Scientist: The target is a bacterial winged helix-turn-helix domain-containing protein: MHMKTGEMAGEIWQALSSKGPLTLSTLMNETEEDYTVLLMGLGWLLREDKIKVEKKGKAWSISLK

The starting design is an 88-residue minibinder: SYEEYKRELAEQRKEIEKVMSPSEIEFIINTIKRLIREGKPDEARAFLDREMEKFFNETPGVTPKETIAKFGTLVGIAFVELADEAAQ

A model of the two together, with the target as the first chain:
């Protein structure tokens, strides 16, 4: 089955773990995945209470807890 | 499992219904599904950017975390519906 949520969540976790806080735009560039897949993966990580989100102007900043 | 994921999405949809009307939820889900089907990822991104910004600004007391979580759920529902429809 093409279940991208778990794979994307792992990629997001790795990017945040290695680089610290990143915006959604930068995460998209780092993971090279579509924005929809990125949001789905972030939803997974948020349900597992593993990330923080801040709104900085129009940017959404994502970091590990 | 996939069935457990679908159950979680249904639960989270009920939470979204507390702050977003059923018709607004369906509009967002169906727009995402259409744009994915049509192979328009840039338009899907632009749509989601606008809707998240609107929701955050117009929903009293909502946090950035809640905004991203809810839209992740809506996208998840769209993908599940597309997958289930393709299997039929």
């Amino acid at each position: 089955m093409h279940m991208k949520t778990g794979e994307m969540a792992g990629e997001i976790w790795q990017a945040l773990s290695s680089k610290g806080p990143l915006t959604l735009s930068t995460l998209m560039n780092e993971t090279e995945e579509d924005y929809t897949v990125l949001l789905m993966g972030l939803g997974w990580l948020l349900r597992e209470d593993k990330i923080k989100v801040e709104k900085k102007g129009k940017a959404w900043s994502i970091s590990l807890k | 499992s996939y069935e457990e994921y679908k159950r979680e999405l249904a639960e989270q949809r009920k939470e979204i219904e507390k702050v977003m009307s059923p018709s607004e939820i369906e509009f967002i889900i169906n727009t995402i599904k259409r744009l994915i089907r049509e192979g328009k990822p840039d338009e899907a991104r632009a749509f989601l950017d606008r809707e998240m910004e609107k929701f955050f600004n117009e929903t009293p007391g909502v946090t950035p975390k809640e905004t991203i979580a809810k839209f992740g759920t809506l996208v998840g529902i769209a993908f599940v519906e597309l997958a289930d429809e393709a299997a039929q």

Where do they meet?

Colleague: Binder helices 3 and 4 cover a largely hydrophobic surface made of target Y35, T36, L39, M40, L42 and L46 in helices, and V53, K55 and W60 in strands. Every structure and effect on binding here is computed, not measured.

Scientist: What does the binder mutation V75D do?

Colleague: Computed binding goes down sharply. V75, in helix 4, rests against target T36 and L39, and with aspartate the binder has no reliable placement. Burying a charge beside leucine is probably costly.

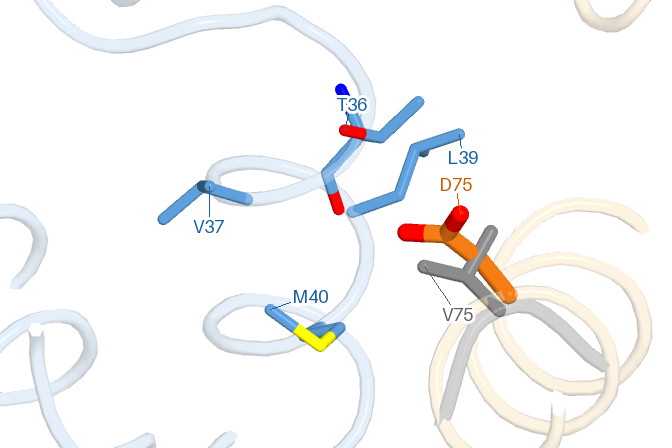
V75D beside target T36, L39 and M40, with the old side chain gray, the new one orange and target residues blue. Dashes in these pictures mark polar contacts in a single prediction; some don't hold up in repeat predictions, and the text doesn't count them.

Scientist: And V75I/G76M?

Colleague: The pair is predicted to be neutral. Isoleucine adds target M40 to valine's contacts, and methionine lies against that same residue, which glycine only grazes. The extra contact brings no net gain, so the parent sequence, our best so far, stays.

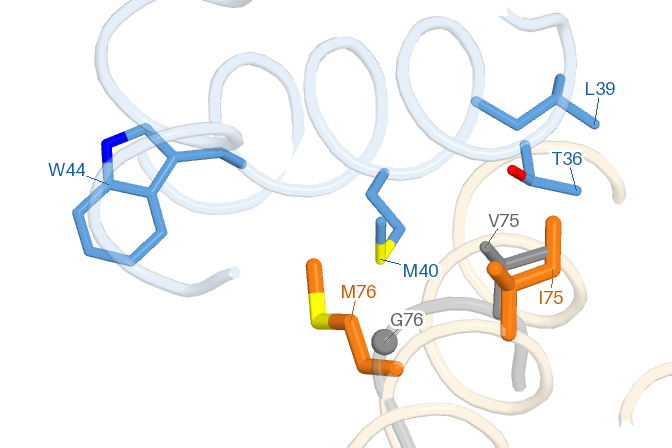
V75I/G76M with target T36, L39, M40 and W44.

Scientist: What about D49K/M52V, in helix 3?

Colleague: It ranks far worse. In the parent sequence, binder D49 hydrogen-bonds to target Y35, while M52 touches Y35 and L39. The variant has no dependable pose, and either mutation could be responsible.

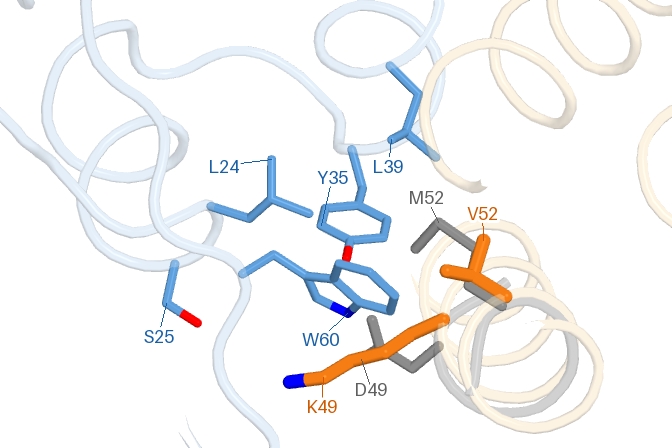
D49K/M52V laid onto the earlier pose, near target Y35, L39 and W60.

Scientist: How does A44Y/P64V fare?

Colleague: It is strongly disfavored by the calculation. Binder A44 only brushes target T36, whereas P64 sits against V53, E54, K55 and W60. Tyrosine might crowd the interface, or valine might alter helix 4, but no trustworthy complex emerges to tell us.

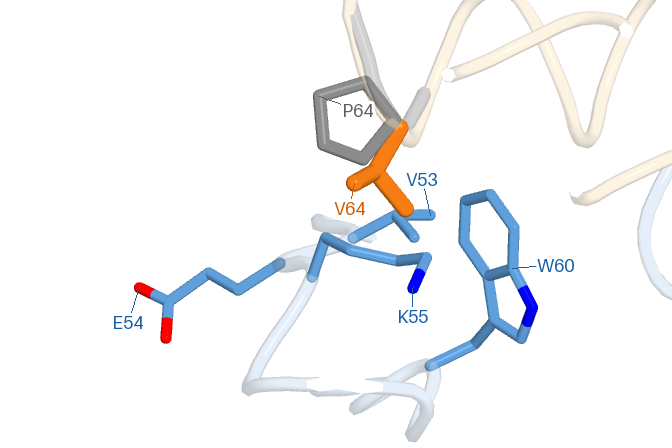
P64V laid onto the earlier pose, beside target V53, E54, K55 and W60.

Scientist: And I68F alone?

Colleague: It scores far below the parent sequence. I68, in helix 4, nestles among target L39, L42, L46, V53 and W60. With phenylalanine the binding geometry becomes uncertain, suggesting that this hydrophobic pocket cannot take a larger, rigid ring.

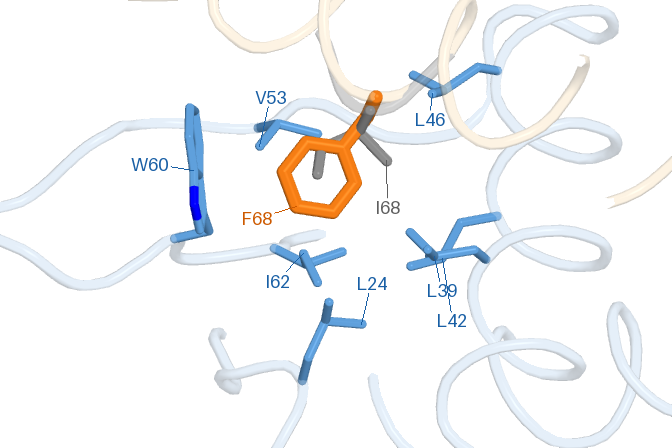
I68F among target L39, L42, L46, V53 and W60.

Scientist: What happens with K65R in the binder?

Colleague: Computed binding goes up, and the mutation is kept. Like lysine, this helix 4 arginine touches target L46 and forms a salt bridge with target D49, close to the target's own K65. It also hydrogen-bonds to the backbone of target L46 and I51. Its guanidinium group can donate in several directions, which plausibly explains the gain.

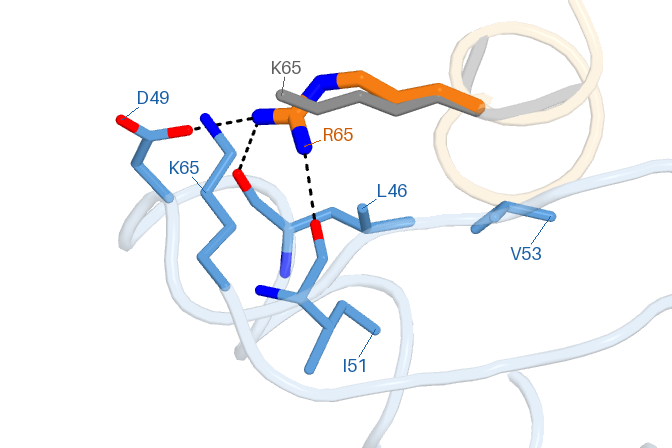
K65R with target L46, D49, I51 and K65.

Scientist: What does a round with M52L/F79K show?

Colleague: It ranks better and becomes the parent sequence. Binder residue 52 shifts from target Y35 and L39 to W60. K79, in helix 4, retains phenylalanine's contacts with target T36 and M40, reaches M1 and hydrogen-bonds to T36. A hydrocarbon stem with a polar tip may suit that mixed surface, though this round cannot divide the credit.

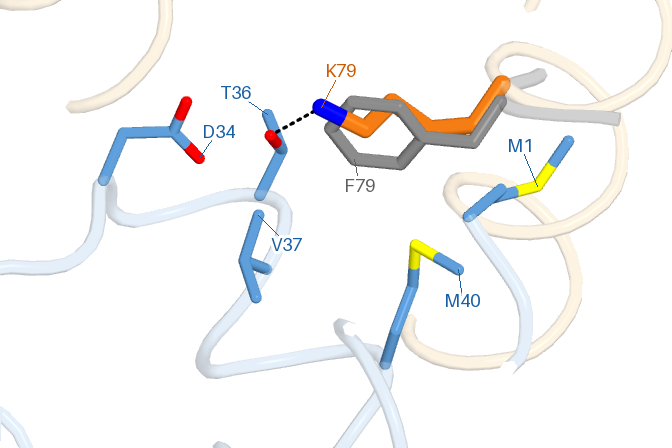
F79K near target M1, T36 and M40.

Scientist: And P64A?

Colleague: It scores level with the parent sequence and is not adopted. Alanine touches the same target stretch, V53 to K55, plus W60, so the proline ring seems dispensable.

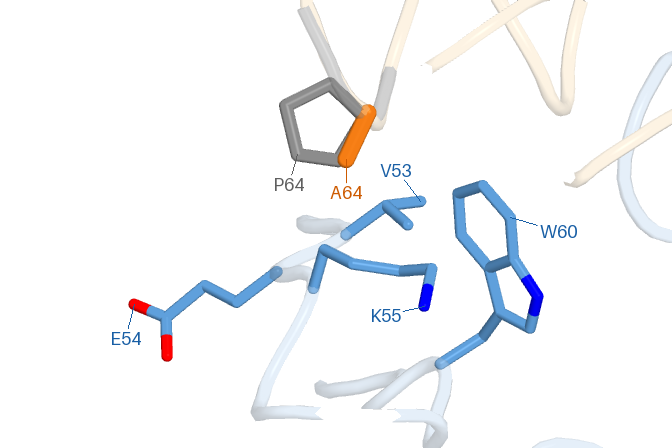
P64A against target V53, E54, K55 and W60.

Scientist: How about L48H/R65L?

Colleague: It is predicted to be strongly deleterious. H48, in helix 3, still meets target Y35 and L39, though it is more polar than leucine. L65 loses the salt bridge to target D49 and the hydrogen bond to the L46 backbone. Binder D49 also lets go of target Y35 as binder A44 engages it, so several causes are possible.

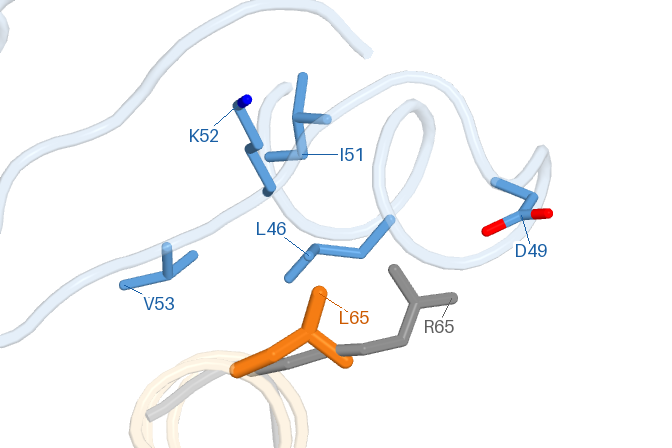
R65L near target L46, D49, I51 and V53.

Scientist: And F56M/R65Y?

Colleague: It ranks far worse. M56, in helix 3, preserves the contacts with target K55 and W60. Y65 still hydrogen-bonds to the backbone of target L46 but cannot form a salt bridge with target D49. The missing charge may matter, although F56M could contribute.

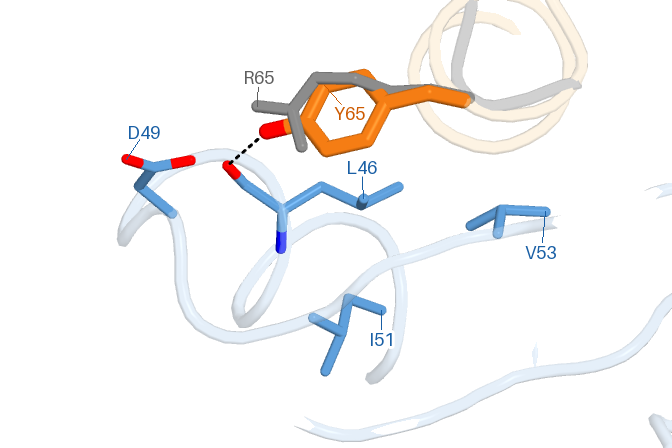
R65Y beside target L46, D49, I51 and V53.

Scientist: What does R65F do by itself?

Colleague: Computed binding falls steeply. Phenylalanine stays against target L46 but makes neither the backbone hydrogen bond nor the salt bridge. This isolates binder position 65 and suggests that hydrophobic contact cannot replace arginine's polar interactions.

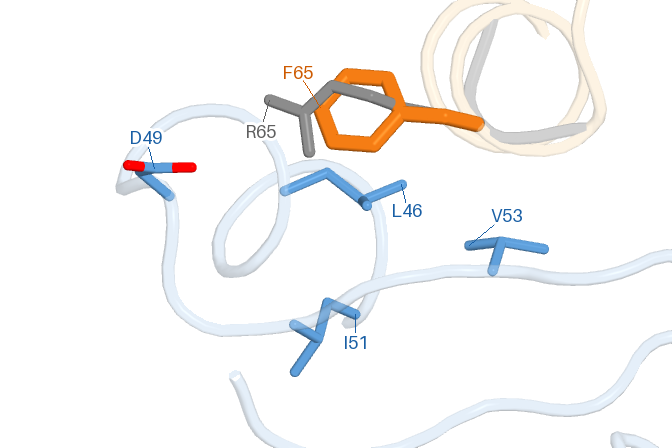
R65F with target L46, D49, I51 and V53.

Scientist: What about Q12R/G72A?

Colleague: It is favored by the calculation, and both mutations carry forward. In helix 1, glutamine's hydrogen bond to target R47 gives way to contact between two positively charged arginines. A72, in helix 4, only skims target L39, M40 and G43. These contacts do not explain the gain; alanine may steady the helix, but its effect is not isolated.

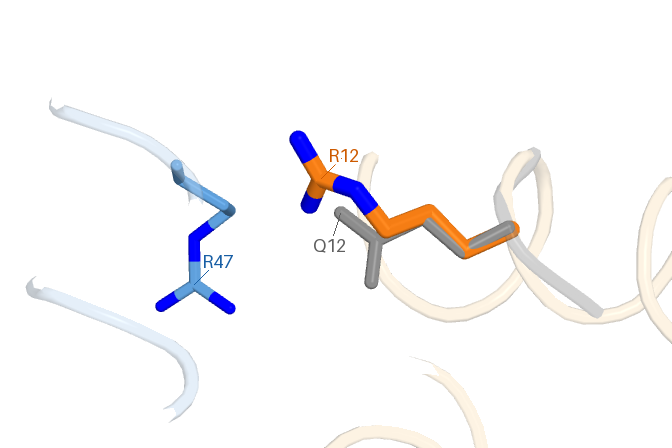
Q12R beside target R47.

Scientist: And V75I/V80T?

Colleague: It scores above the parent sequence and replaces it. Valine 75 at this stage touches target T36 and M40; isoleucine also reaches L39, as binder L52 now does. V80 scarcely meets target M1, and threonine has no lasting target contact. Fuller packing is a plausible cause, but V75I also appears in the earlier neutral pair, so it cannot take sole credit.

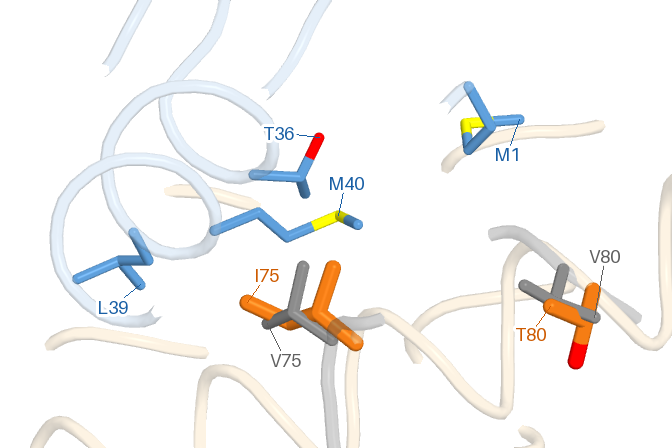
V75I/V80T with target M1, T36, L39 and M40.

Scientist: How does P64A behave in this background?

Colleague: Computed binding is again essentially unchanged, and proline stays. Alanine loses target K55 but holds V53, E54 and W60, while binder E53 gains a salt bridge to target K58.

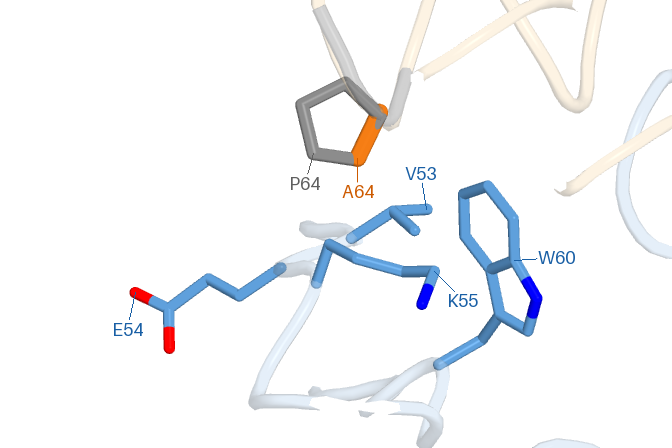
P64A near target V53, E54, K55 and W60.

Scientist: And K79L?

Colleague: The calculation strongly disfavors it. Leucine touches target M1 and M40 but cannot supply lysine's hydrogen bond to T36, and binder L48 and L52 both lose target L39. The polar tip therefore seems valuable here.

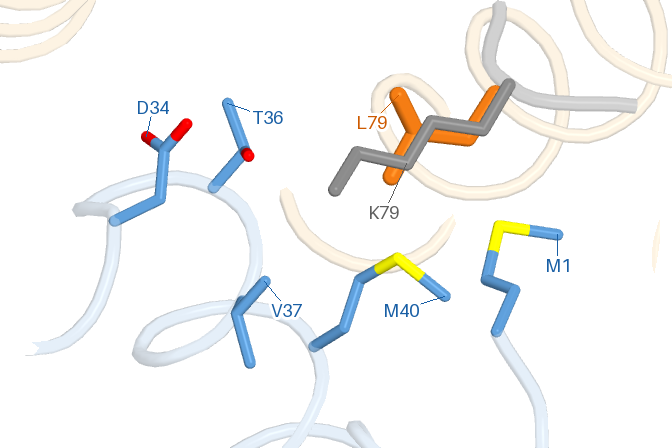
K79L among target M1, D34, T36 and M40.

Scientist: What comes of F56S/I75V?

Colleague: It ranks worse. S56 still meets target K55 and W60, and V75 still meets T36, L39 and M40, but binder L48 and L52 slip off L39. Both replacements are smaller and probably bury less hydrophobic surface; their separate costs are unknown.

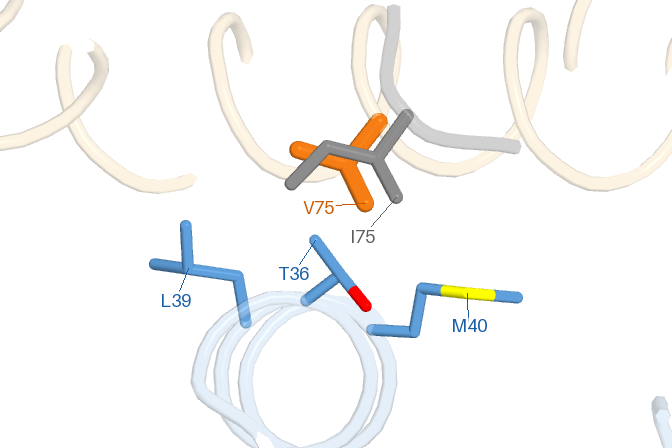
I75V against target T36, L39 and M40.

Scientist: How about Y5N/P64L?

Colleague: It scores far below the parent sequence. N5, in helix 1, keeps tyrosine's contact with target H2 and adds a hydrogen bond. L64 retains proline's partners, but binder F56 loses target K55, and I68 loses target L42. Leucine's bulk may displace its neighbors, though Y5N cannot be excluded.

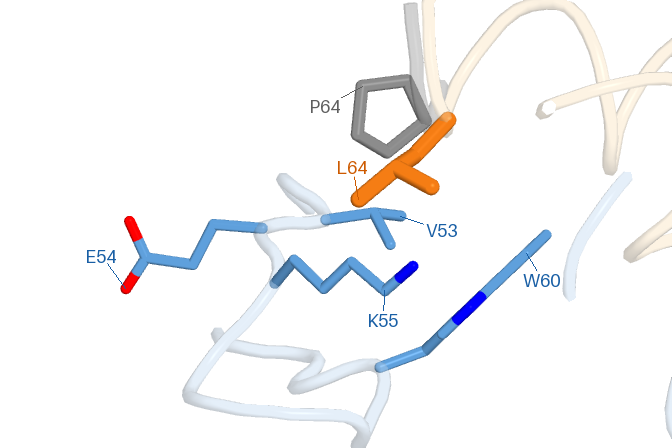
P64L beside target V53, E54, K55 and W60.

Scientist: And R45L/R65H?

Colleague: Computed binding goes down sharply. L45, in helix 3, keeps arginine's contacts with target M28 and Y35. H65 touches target L46 without the backbone hydrogen bond or the salt bridge, and binder D49 loses target Y35. This fits the other replacements of R65, although R45L may share the cost.

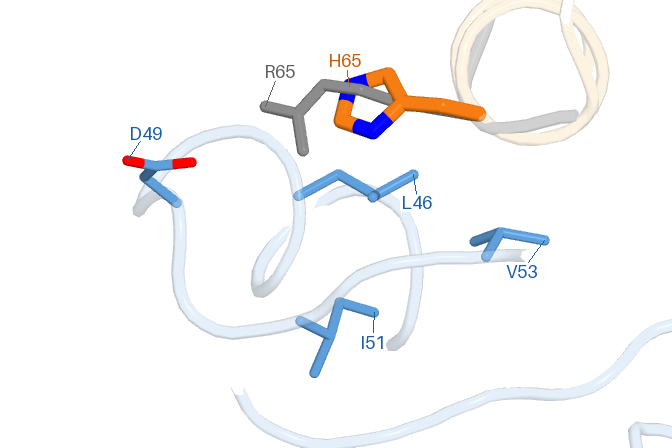
R65H near target L46, D49, I51 and V53.

Scientist: Which design comes out best overall?

Colleague: The one carrying Q12R/M52L/K65R/G72A/V75I/F79K/V80T. It ranks far better than the start, and its interface is predicted with confidence: SYEEYKRELAERRKEIEKVMSPSEIEFIINTIKRLIREGKPDEARAFLDRELEKFFNETPGVTPRETIAKFATLIGIAKTELADEAAQ

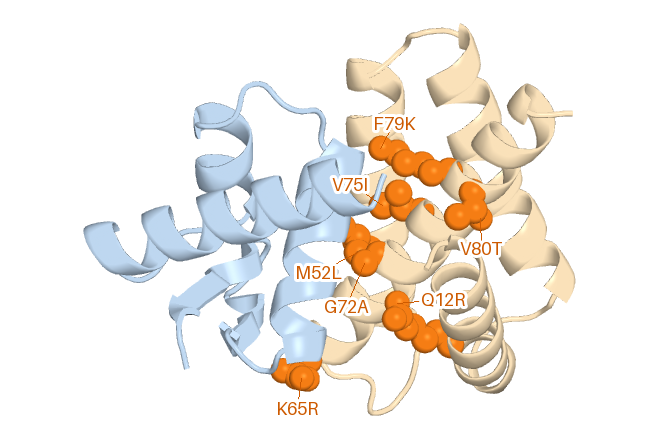
The whole final complex, with the target pale blue, the binder pale orange and side chains that differ from the start as orange spheres.

Scientist: So what does this target want from a binder?

Colleague: The predictions favor an aliphatic center on helix 4, flanked by polar anchors. Binder I68 fits among target L42, L46 and W60, and I75 covers T36, L39 and M40. On one side they favor arginine at 65, linking target D49 and the L46 backbone; on the other, lysine at 79, hydrogen-bonding to target T36.

On helix 3, the best design places hydrophobic L48, L52 and F56 across target Y35, L39 and W60, with binder D49 hydrogen-bonding to Y35, though these positions change only in paired mutations. Position 64 accepts compact proline or alanine.

The predictions argue against aspartate at 75, phenylalanine at 68, leucine at 79 and uncharged replacements at 65. Less certainly, they also disfavor bulkier residues at 64.